# Substitutions in a minibinder against an Asp23/Gls24 family protein

The target is an Asp23/Gls24 family envelope stress response protein from Chloroflexota, or possibly one domain of it: MNTVNNHTAIGKPAGRVLIAPRAIASIAAAAALQTDGVAGLTDPQGPPFVLPPGEARRGVDVHVHQNDLAVDVHLIVQTGRSIADVARAAQSAVRAALSFTLDLPEPTVNIRVQGVGGR

The starting design is a 67-residue minibinder: PSPRNEFTAELASRDIRGELRTYEVTLRRIAPGQLEATIDDESTLSPEQRDELIDSLAAMWALAGAQ

The two are predicted to dock like this:
Amino acid sequence: MNTVNNHTAIGKPAGRVLIAPRAIASIAAAAALQTDGVAGLTDPQGPPFVLPPGEARRGVDVHVHQNDLAVDVHLIVQTGRSIADVARAAQSAVRAALSFTLDLPEPTVNIRVQGVGGR
Amino acid sequence: PSPRNEFTAELASRDIRGELRTYEVTLRRIAPGQLEATIDDESTLSPEQRDELIDSLAAMWALAGAQ
């Protein structure tokens, strides 16, 4: 590179501010998937099957409004497990992960169980 | 100080030429609800590849800290 290139080289002393819904979705998905009793996440716009691990963030809807964060996590619960207990555990895990990573006191986490599976 | 407002890892990704490389990725809390990402040699990544690395590190940090 012999020519001074774009504006990126000139004006920005720090990295970039990252309040990206996709990163928040990835945090929530990872926490939900590690919860005992969760078979997987599912895309609410598609059939209720378990998403591949690399696409799990598609099961999370993120809503950011100023300092308010709300996420909707769409789960498939393992057969033979209590839907209510698994949903509460997933909610707690996702809330803790978002609160820690984003330094937010109480992000809103809604769990939506879309099915049962993963035998 | 024991706790840090940043998290760094070396992550593998294909670059824009399809070659597998290792990148040092750092996430930093700069304000409540705001994260900043930096990646060494970022110019060798497409925007999608960059975002995938950032998403991966964010998930890793969240799980490490939620214990």
């Amino acid at each position: 590179m012999n020519t001074v290139n774009n504006h990126t080289a000139i004006g920005k002393p720090a990295g970039r501010v990252l309040i990206a819904p996709r990163a928040i979705a990835s945090i929530a998905a990872a926490a939900a998937l590690q919860t005992d009793g969760v078979a997987g996440l599912t895309d609410p716009q598609g059939p209720p099957f378990v998403l591949p691990p690399g696409e799990a963030r598609r099961g999370v809807d993120v809503h950011v409004h100023q300092n308010d964060l709300a996420v909707d996590v769409h789960l498939i619960v393992q057969t033979g497990r209590s839907i209510a207990d698994v949903a509460r555990a997933a909610q707690s895990a996702v809330r803790a992960a978002l609160s820690f990573t984003l330094d937010l006191p109480e992000p809103t986490v809604n769990i939506r169980v879309q099915g049962v599976g993963g035998r | 100080p024991s706790p840090r407002n940043e998290f760094t890892a070396e992550l593998a990704s294909r670059d824009i030429r399809g070659e597998l490389r290792t990148y040092e990725v750092t996430l930093r809390r700069i304000a409540p609800g705001q994260l900043e990402a930096t990646i060494d040699d970022e110019s060798t990544l497409s925007p999608e590849q960059r975002d995938e690395l950032i998403d991966s590190l964010a998930a890793m940090w969240a799980l490490a800290g939620a214990q």

The site on the target combines helices and loops. The helices supply a largely nonpolar surface, including I27, A30, A31, A97, F100, T101 and L102, along with the positively charged R22 and R57. A loop from R16 to I19 adds an extended stretch of backbone. The binder meets this site mainly through helix 1 and strands 2 and 3.

All structures and binding outcomes described here come from prediction, and none has been measured. Each candidate is made from the incumbent, the best design up to that point, and is compared with it.

## The nonpolar surface around target I27 and F100

R29I, on strand 2 of the binder, is predicted to impair binding severely. The arginine donates hydrogen bonds to the backbone of target F100 and T101, whereas the isoleucine candidate cannot be placed reliably on the target. A short hydrocarbon side chain has neither the reach nor the donor groups for those bonds, which may account for the loss.

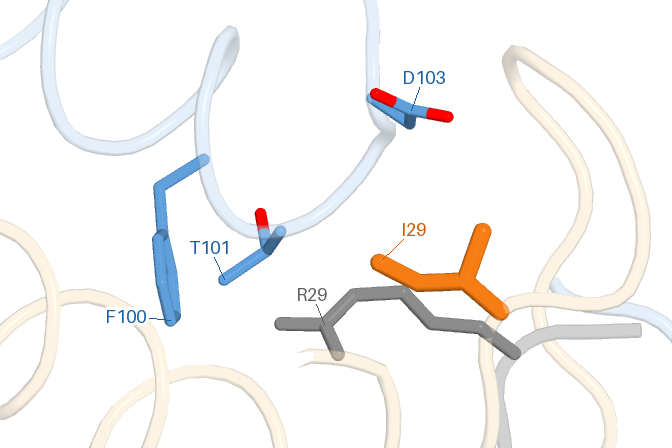
R29I beside target F100, T101 and D103, with the old side chain in gray, the new one in orange and target residues in blue. In every panel, a dashed line is a polar contact in that particular model; some don't hold up in repeat predictions, and the text doesn't count them.

W61E, in the binder's helix 1, brings a large predicted loss. The tryptophan rests against target F100, and with glutamate the model finds no convincing complex. Replacing a broad aromatic ring with a carboxylate probably removes useful packing and leaves a charge beside a nonpolar surface.

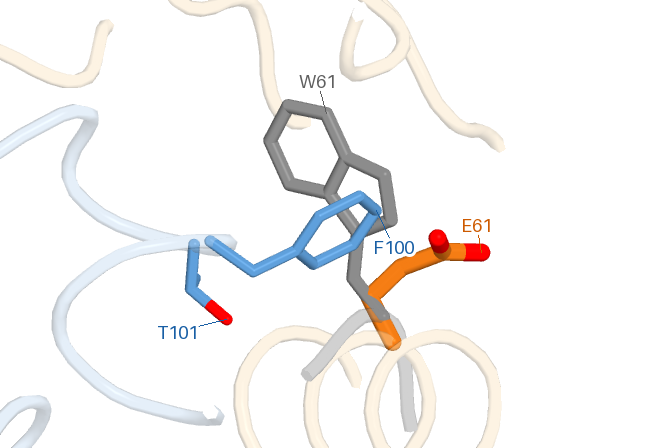
W61E with target F100 and T101.

A58E, about one helical turn earlier, is computed to be strongly unfavorable. The alanine's methyl group lies against target I27, and the glutamate version has no well-defined binding mode. This spot seems to offer little room for a longer, charged side chain.

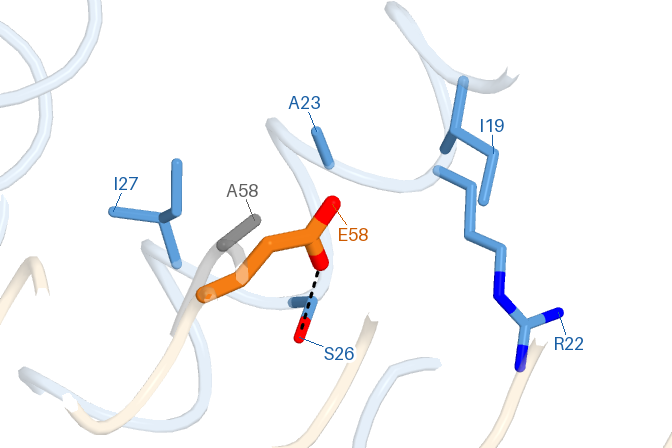
A58E among target I19, R22, A23, S26 and I27.

A58K puts the opposite charge at the same position and is expected to reduce affinity sharply. The arrangement with alanine against target I27 again gives way to an uncertain placement. Since both charges fare badly, bulk or the cost of burying a charge is a likelier cause than its sign.

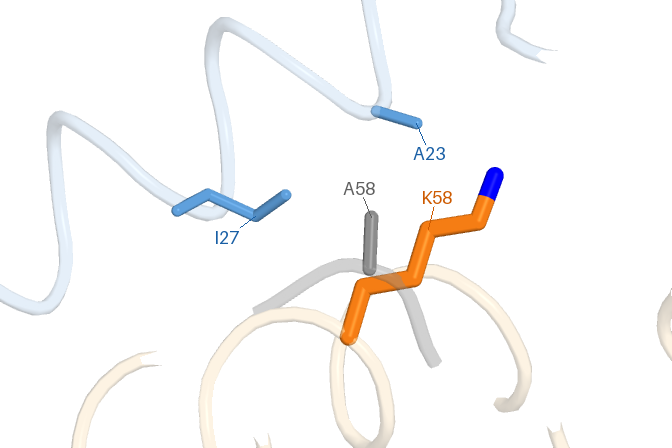
A58K near target A23 and I27.

L35V, on binder strand 3, is predicted to improve binding and becomes the incumbent. Leucine contacts target T101 and L102. Valine keeps L102, meets target I19 and forms a main-chain hydrogen bond with it, while binder I30 settles against target L18. The smaller, β-branched residue suits a strand, and it plausibly lets this one lie closer to the target loop.

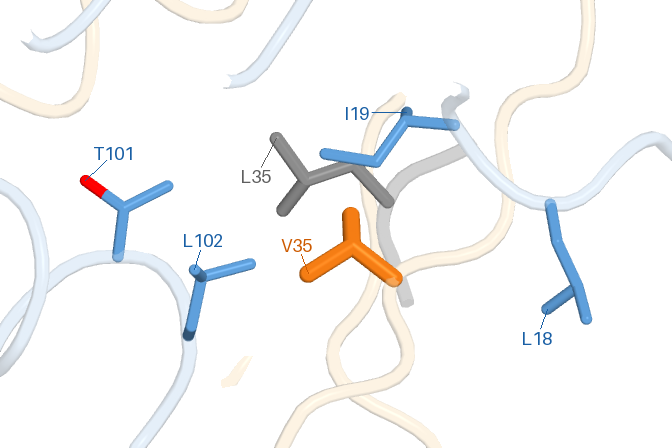
L35V with target L18, I19, T101 and L102.

G65D, near the end of binder helix 1, makes the design far less likely to bind, by the model. Glycine only grazes target F100, yet with aspartate no dependable complex emerges. Even a marginal contact position may be unable to take a charged side chain so near an aromatic ring.

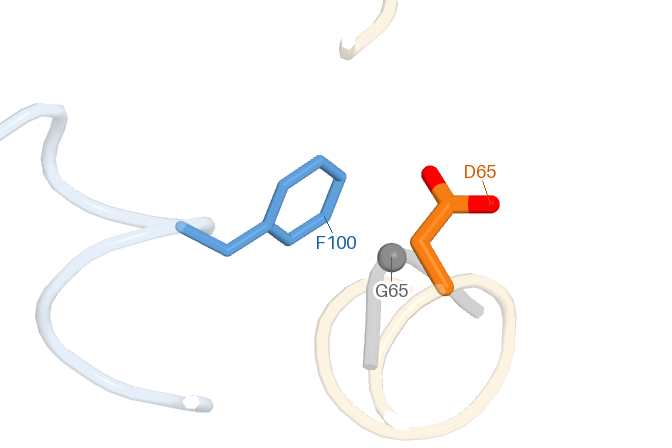
G65D next to target F100.

R29V produces a large predicted loss. In the incumbent, the arginine bonds to the backbone of target F100 and T101 and also leans on F100. With valine, the binder's position is unresolved. As with isoleucine, a short β-branched side chain appears unable to stand in for a long hydrogen-bond donor.

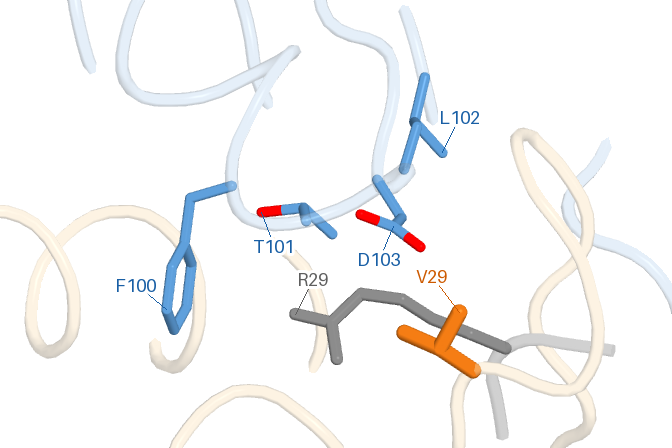
R29V facing target F100, T101, L102 and D103.

## The target arginines and the loop around R16

E52Y, in binder helix 1, is computed to be unfavorable. The glutamate forms a salt bridge with target R22, while tyrosine makes no persistent contact. The bridge from binder E48 to R22 also disappears, suggesting that these acidic residues hold the arginine together.

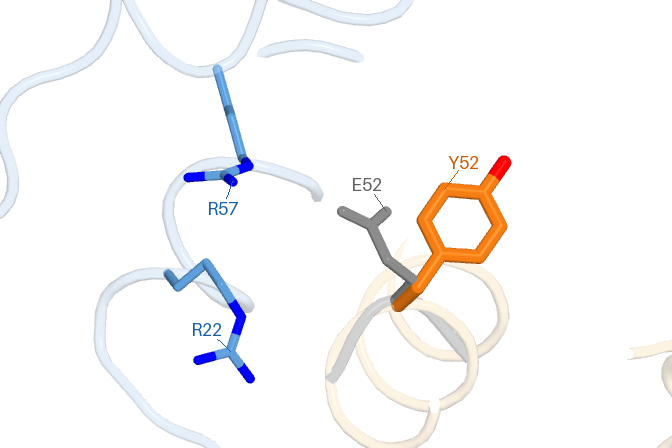
E52Y with target R22 and R57.

T38R on strand 3 and P47D in helix 1 are together expected to enhance affinity, and both join L35V in the incumbent. Threonine contacts target R16, and arginine extends that contact to target G15, although it brings a positive charge close to R16. Neither proline nor aspartate at binder position 47 engages the target consistently. Added packing or an effect on the binder's own helix could contribute, but neither substitution is tested alone, so the credit cannot be assigned.

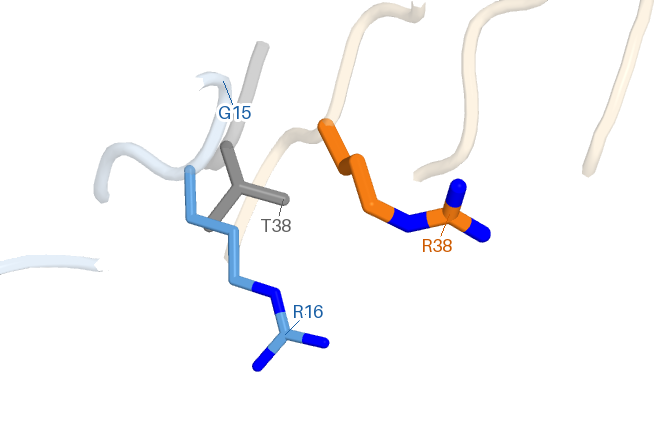
T38R alongside target G15 and R16.

D55F, in the middle of binder helix 1, is predicted to impair binding greatly. Aspartate sits against target R22, A23 and S26, forms salt bridges with R22 and R57, and hydrogen-bonds to the backbone of A23. Phenylalanine still touches R22 and A23 and has a backbone hydrogen bond to S26, but the salt bridges are gone. The binder also loses the I30 contact with target L18 and the main-chain bonds from its V35 and A37 to target I19 and V17. The carboxylate thus seems to help position the whole binder.

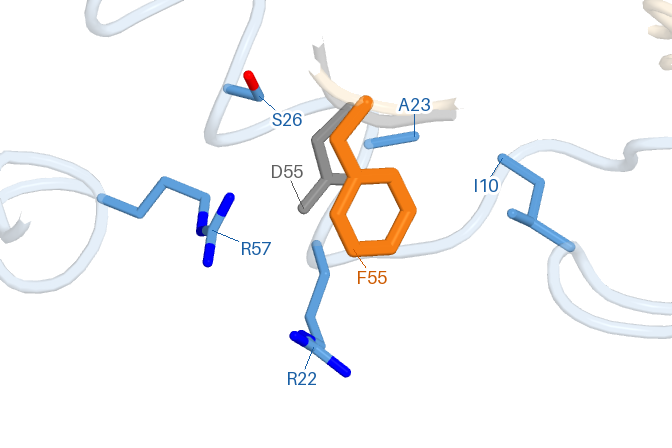
D55F among target I10, R22, A23, S26 and R57.

I39Y, on binder strand 3, leaves predicted binding about the same and is not adopted. Both residues make a main-chain hydrogen bond with target G15, and tyrosine adds some packing there. A bond between backbones needs no particular side chain, which may explain the tolerance.

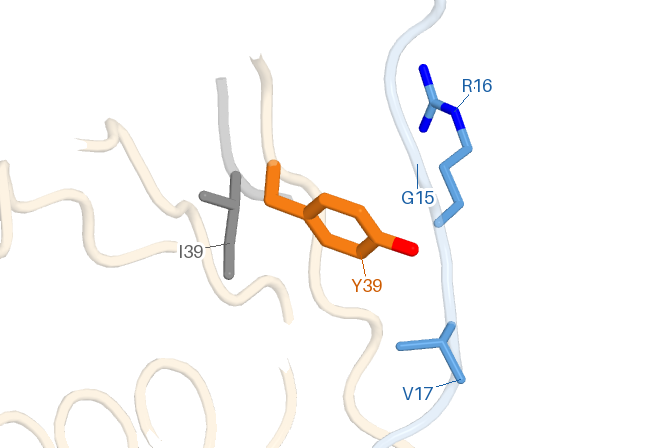
I39Y near target G15, R16 and V17.

## The binder's strands and the acidic end of helix 1

R29L is expected to reduce affinity. Leucine exchanges the arginine's hydrogen bonds to target F100 and T101 for contacts with target L102 and D103, and binder I30 parts from target L18. Unlike the earlier isoleucine and valine candidates, this one retains a defined complex, perhaps because leucine branches farther from the backbone, though the parent designs differ. None of these nonpolar residues can supply arginine's hydrogen bonds.

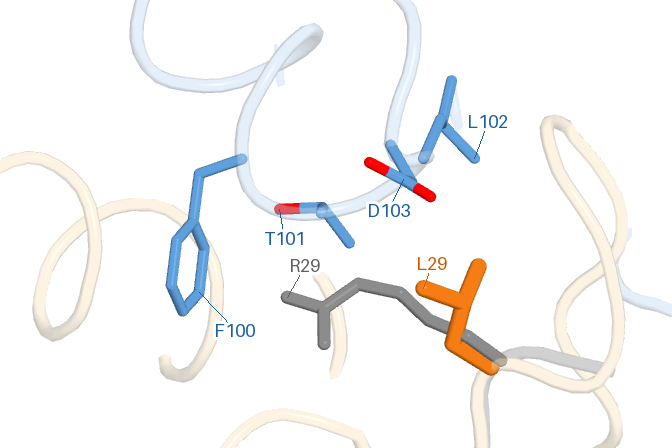
R29L with target F100, T101, L102 and D103.

E48L, early in binder helix 1, gives a predicted loss. The glutamate's salt bridge to target R22 is reduced to a glancing contact from leucine. As at binder position 52, negative charge appears to serve this part of the site better than added nonpolar surface.

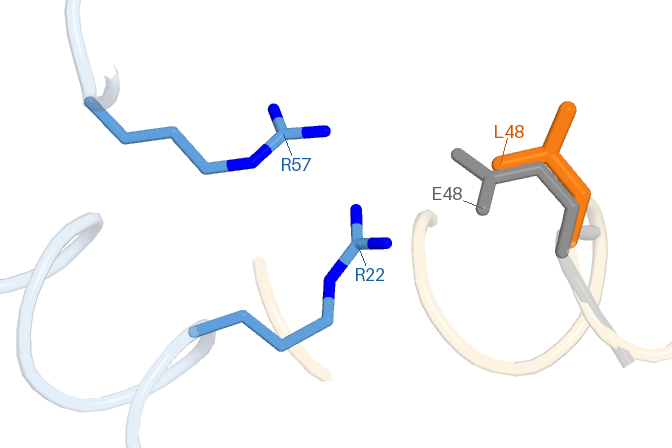
E48L beside target R22 and R57.

E36D and R38L, both on binder strand 3, are jointly computed to be about neutral, so the incumbent stands. Aspartate keeps the glutamate's contact with target R16, forms a salt bridge to it and touches target L18. Leucine stays against R16 and removes the nearby like charge, but gives up target G15. Binder R28 also comes into contact with R16. The seemingly better charge pairing yields no net predicted gain, and the contacts do not establish why.

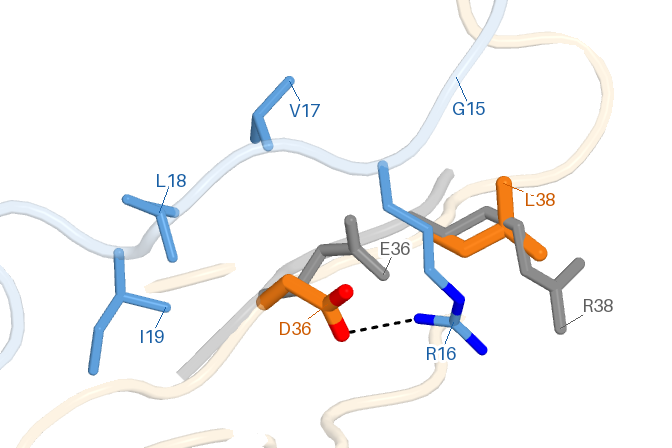
E36D and R38L along target residues G15 to I19.

V35F is computed to be highly unfavorable. Valine contacts target I19 and L102, whereas phenylalanine contacts T101 and L102, and its main-chain hydrogen bond moves from target I19 to L18. Binder A37 loses its bond to target V17, and binder I54 leaves I19. Binder R50 also replaces R38 as the positive charge near target R16. The ring probably pushes the strand out of alignment, consistent with a preference here for valine over both larger residues.

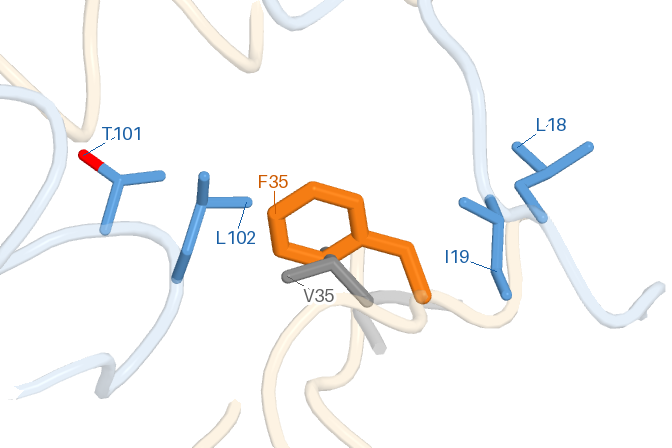
V35F with target L18, I19, T101 and L102.

## Binder helix 1 against the target helices

With L63A, the design is much less likely to bind, by the model. Leucine spans target A30, A31 and Q34, while alanine scarcely reaches Q34. The salt bridge from binder D51 to target R22 and the contact of binder A66 with target A96 are lost as well. The target's small alanines apparently leave a space that a sizeable nonpolar side chain needs to fill.

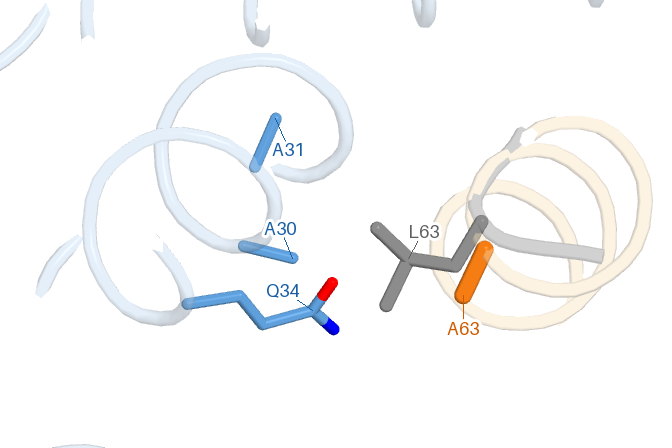
L63A opposite target A30, A31 and Q34.

D55L is expected to reduce affinity substantially. Leucine lies against target R22, A23, S26 and R57 and has a backbone hydrogen bond to S26, but it lacks the aspartate's salt bridges and its bond to A23. The binder shifts, bringing its L27, V35 and I54 onto target L18, while its I30 leaves L18 and V35 separates from target I19. The new nonpolar contacts do not seem to make up for the lost polar network.

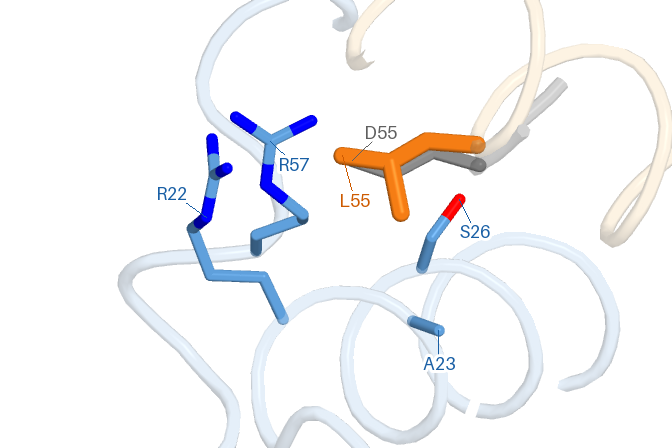
D55L among target R22, A23, S26 and R57.

A62G yields a predicted gain and is carried into the incumbent. Alanine contacts target I27 and A97, whereas glycine makes a backbone hydrogen bond to target T101. Glycine usually costs a helix some stability, but removing the methyl group may allow a closer approach that outweighs that cost.

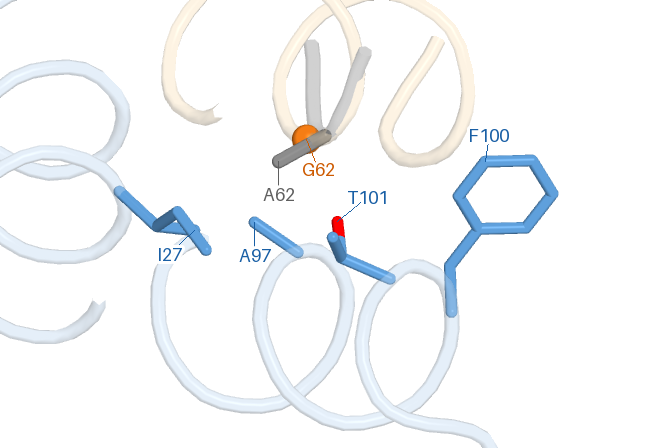
A62G with target I27, A97, F100 and T101.

D55T is predicted to impair binding severely. Threonine touches target A23 and has a backbone hydrogen bond to S26, but forfeits the salt bridges to target R22 and R57 and the bond to the A23 backbone. Binder A59 gains a contact with target S26, and binder D51 no longer rests on R22. An aromatic, an aliphatic and a small polar replacement all bring large predicted losses, which points to the carboxylate as the important feature.

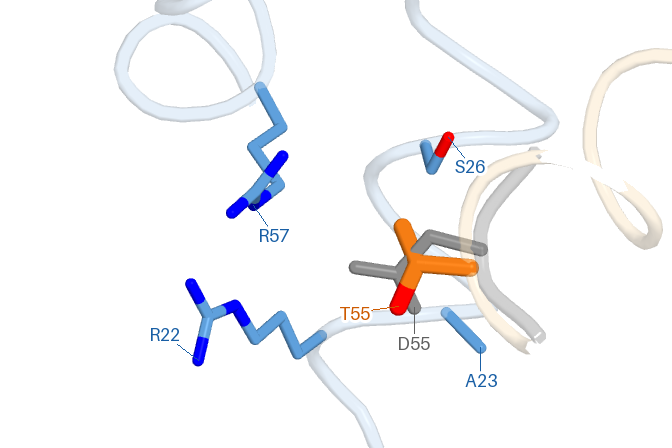
D55T near target R22, A23, S26 and R57.

## The interface as a whole

The best design carries L35V, T38R, P47D and A62G. Its interface is modelled with confidence, and it is predicted to bind far better than the starting design.

Its sequence is: PSPRNEFTAELASRDIRGELRTYEVTLRRIAPGQVEARIDDESTLSDEQRDELIDSLAAMWGLAGAQ

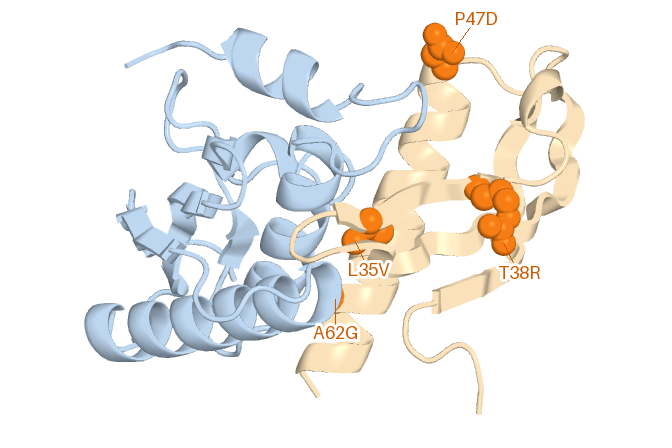
The final complex, with the target in pale blue, the binder in pale orange and the side chains that differ from the start as orange spheres.

Opposite target R22 and R57, the predictions favor an acidic helix face. Binder D55 bridges both arginines and bonds to the backbone of target A23, while binder E48, D51 and E52 pair with R22. Every uncharged replacement tried at positions 48, 52 and 55 is computed to be unfavorable, most strongly at 55.

On the nonpolar surface, the predictions favor side chains sized to the available space. The binder places alanine at 58 against target I27, tryptophan at 61 against F100, glycine at 62 beside T101, and leucine at 63 across A30, A31 and Q34. At the edge of this surface, binder position 29 favors arginine, which can hydrogen-bond to the backbone of target F100 and T101.

Along the target loop, the predictions favor a closely paired strand, with a compact valine at binder position 35 and a main-chain bond from binder A37 to target V17. The side chains at binder positions 36, 38 and 39 appear more tolerant, and T38R is supported only in combination with P47D. By the model, the changes to avoid are charge at 58, acidic residues at 61 or 65, a bulky ring at 35, a shortened side chain at 63, aliphatic residues at 29 and removal of the carboxylate at 55.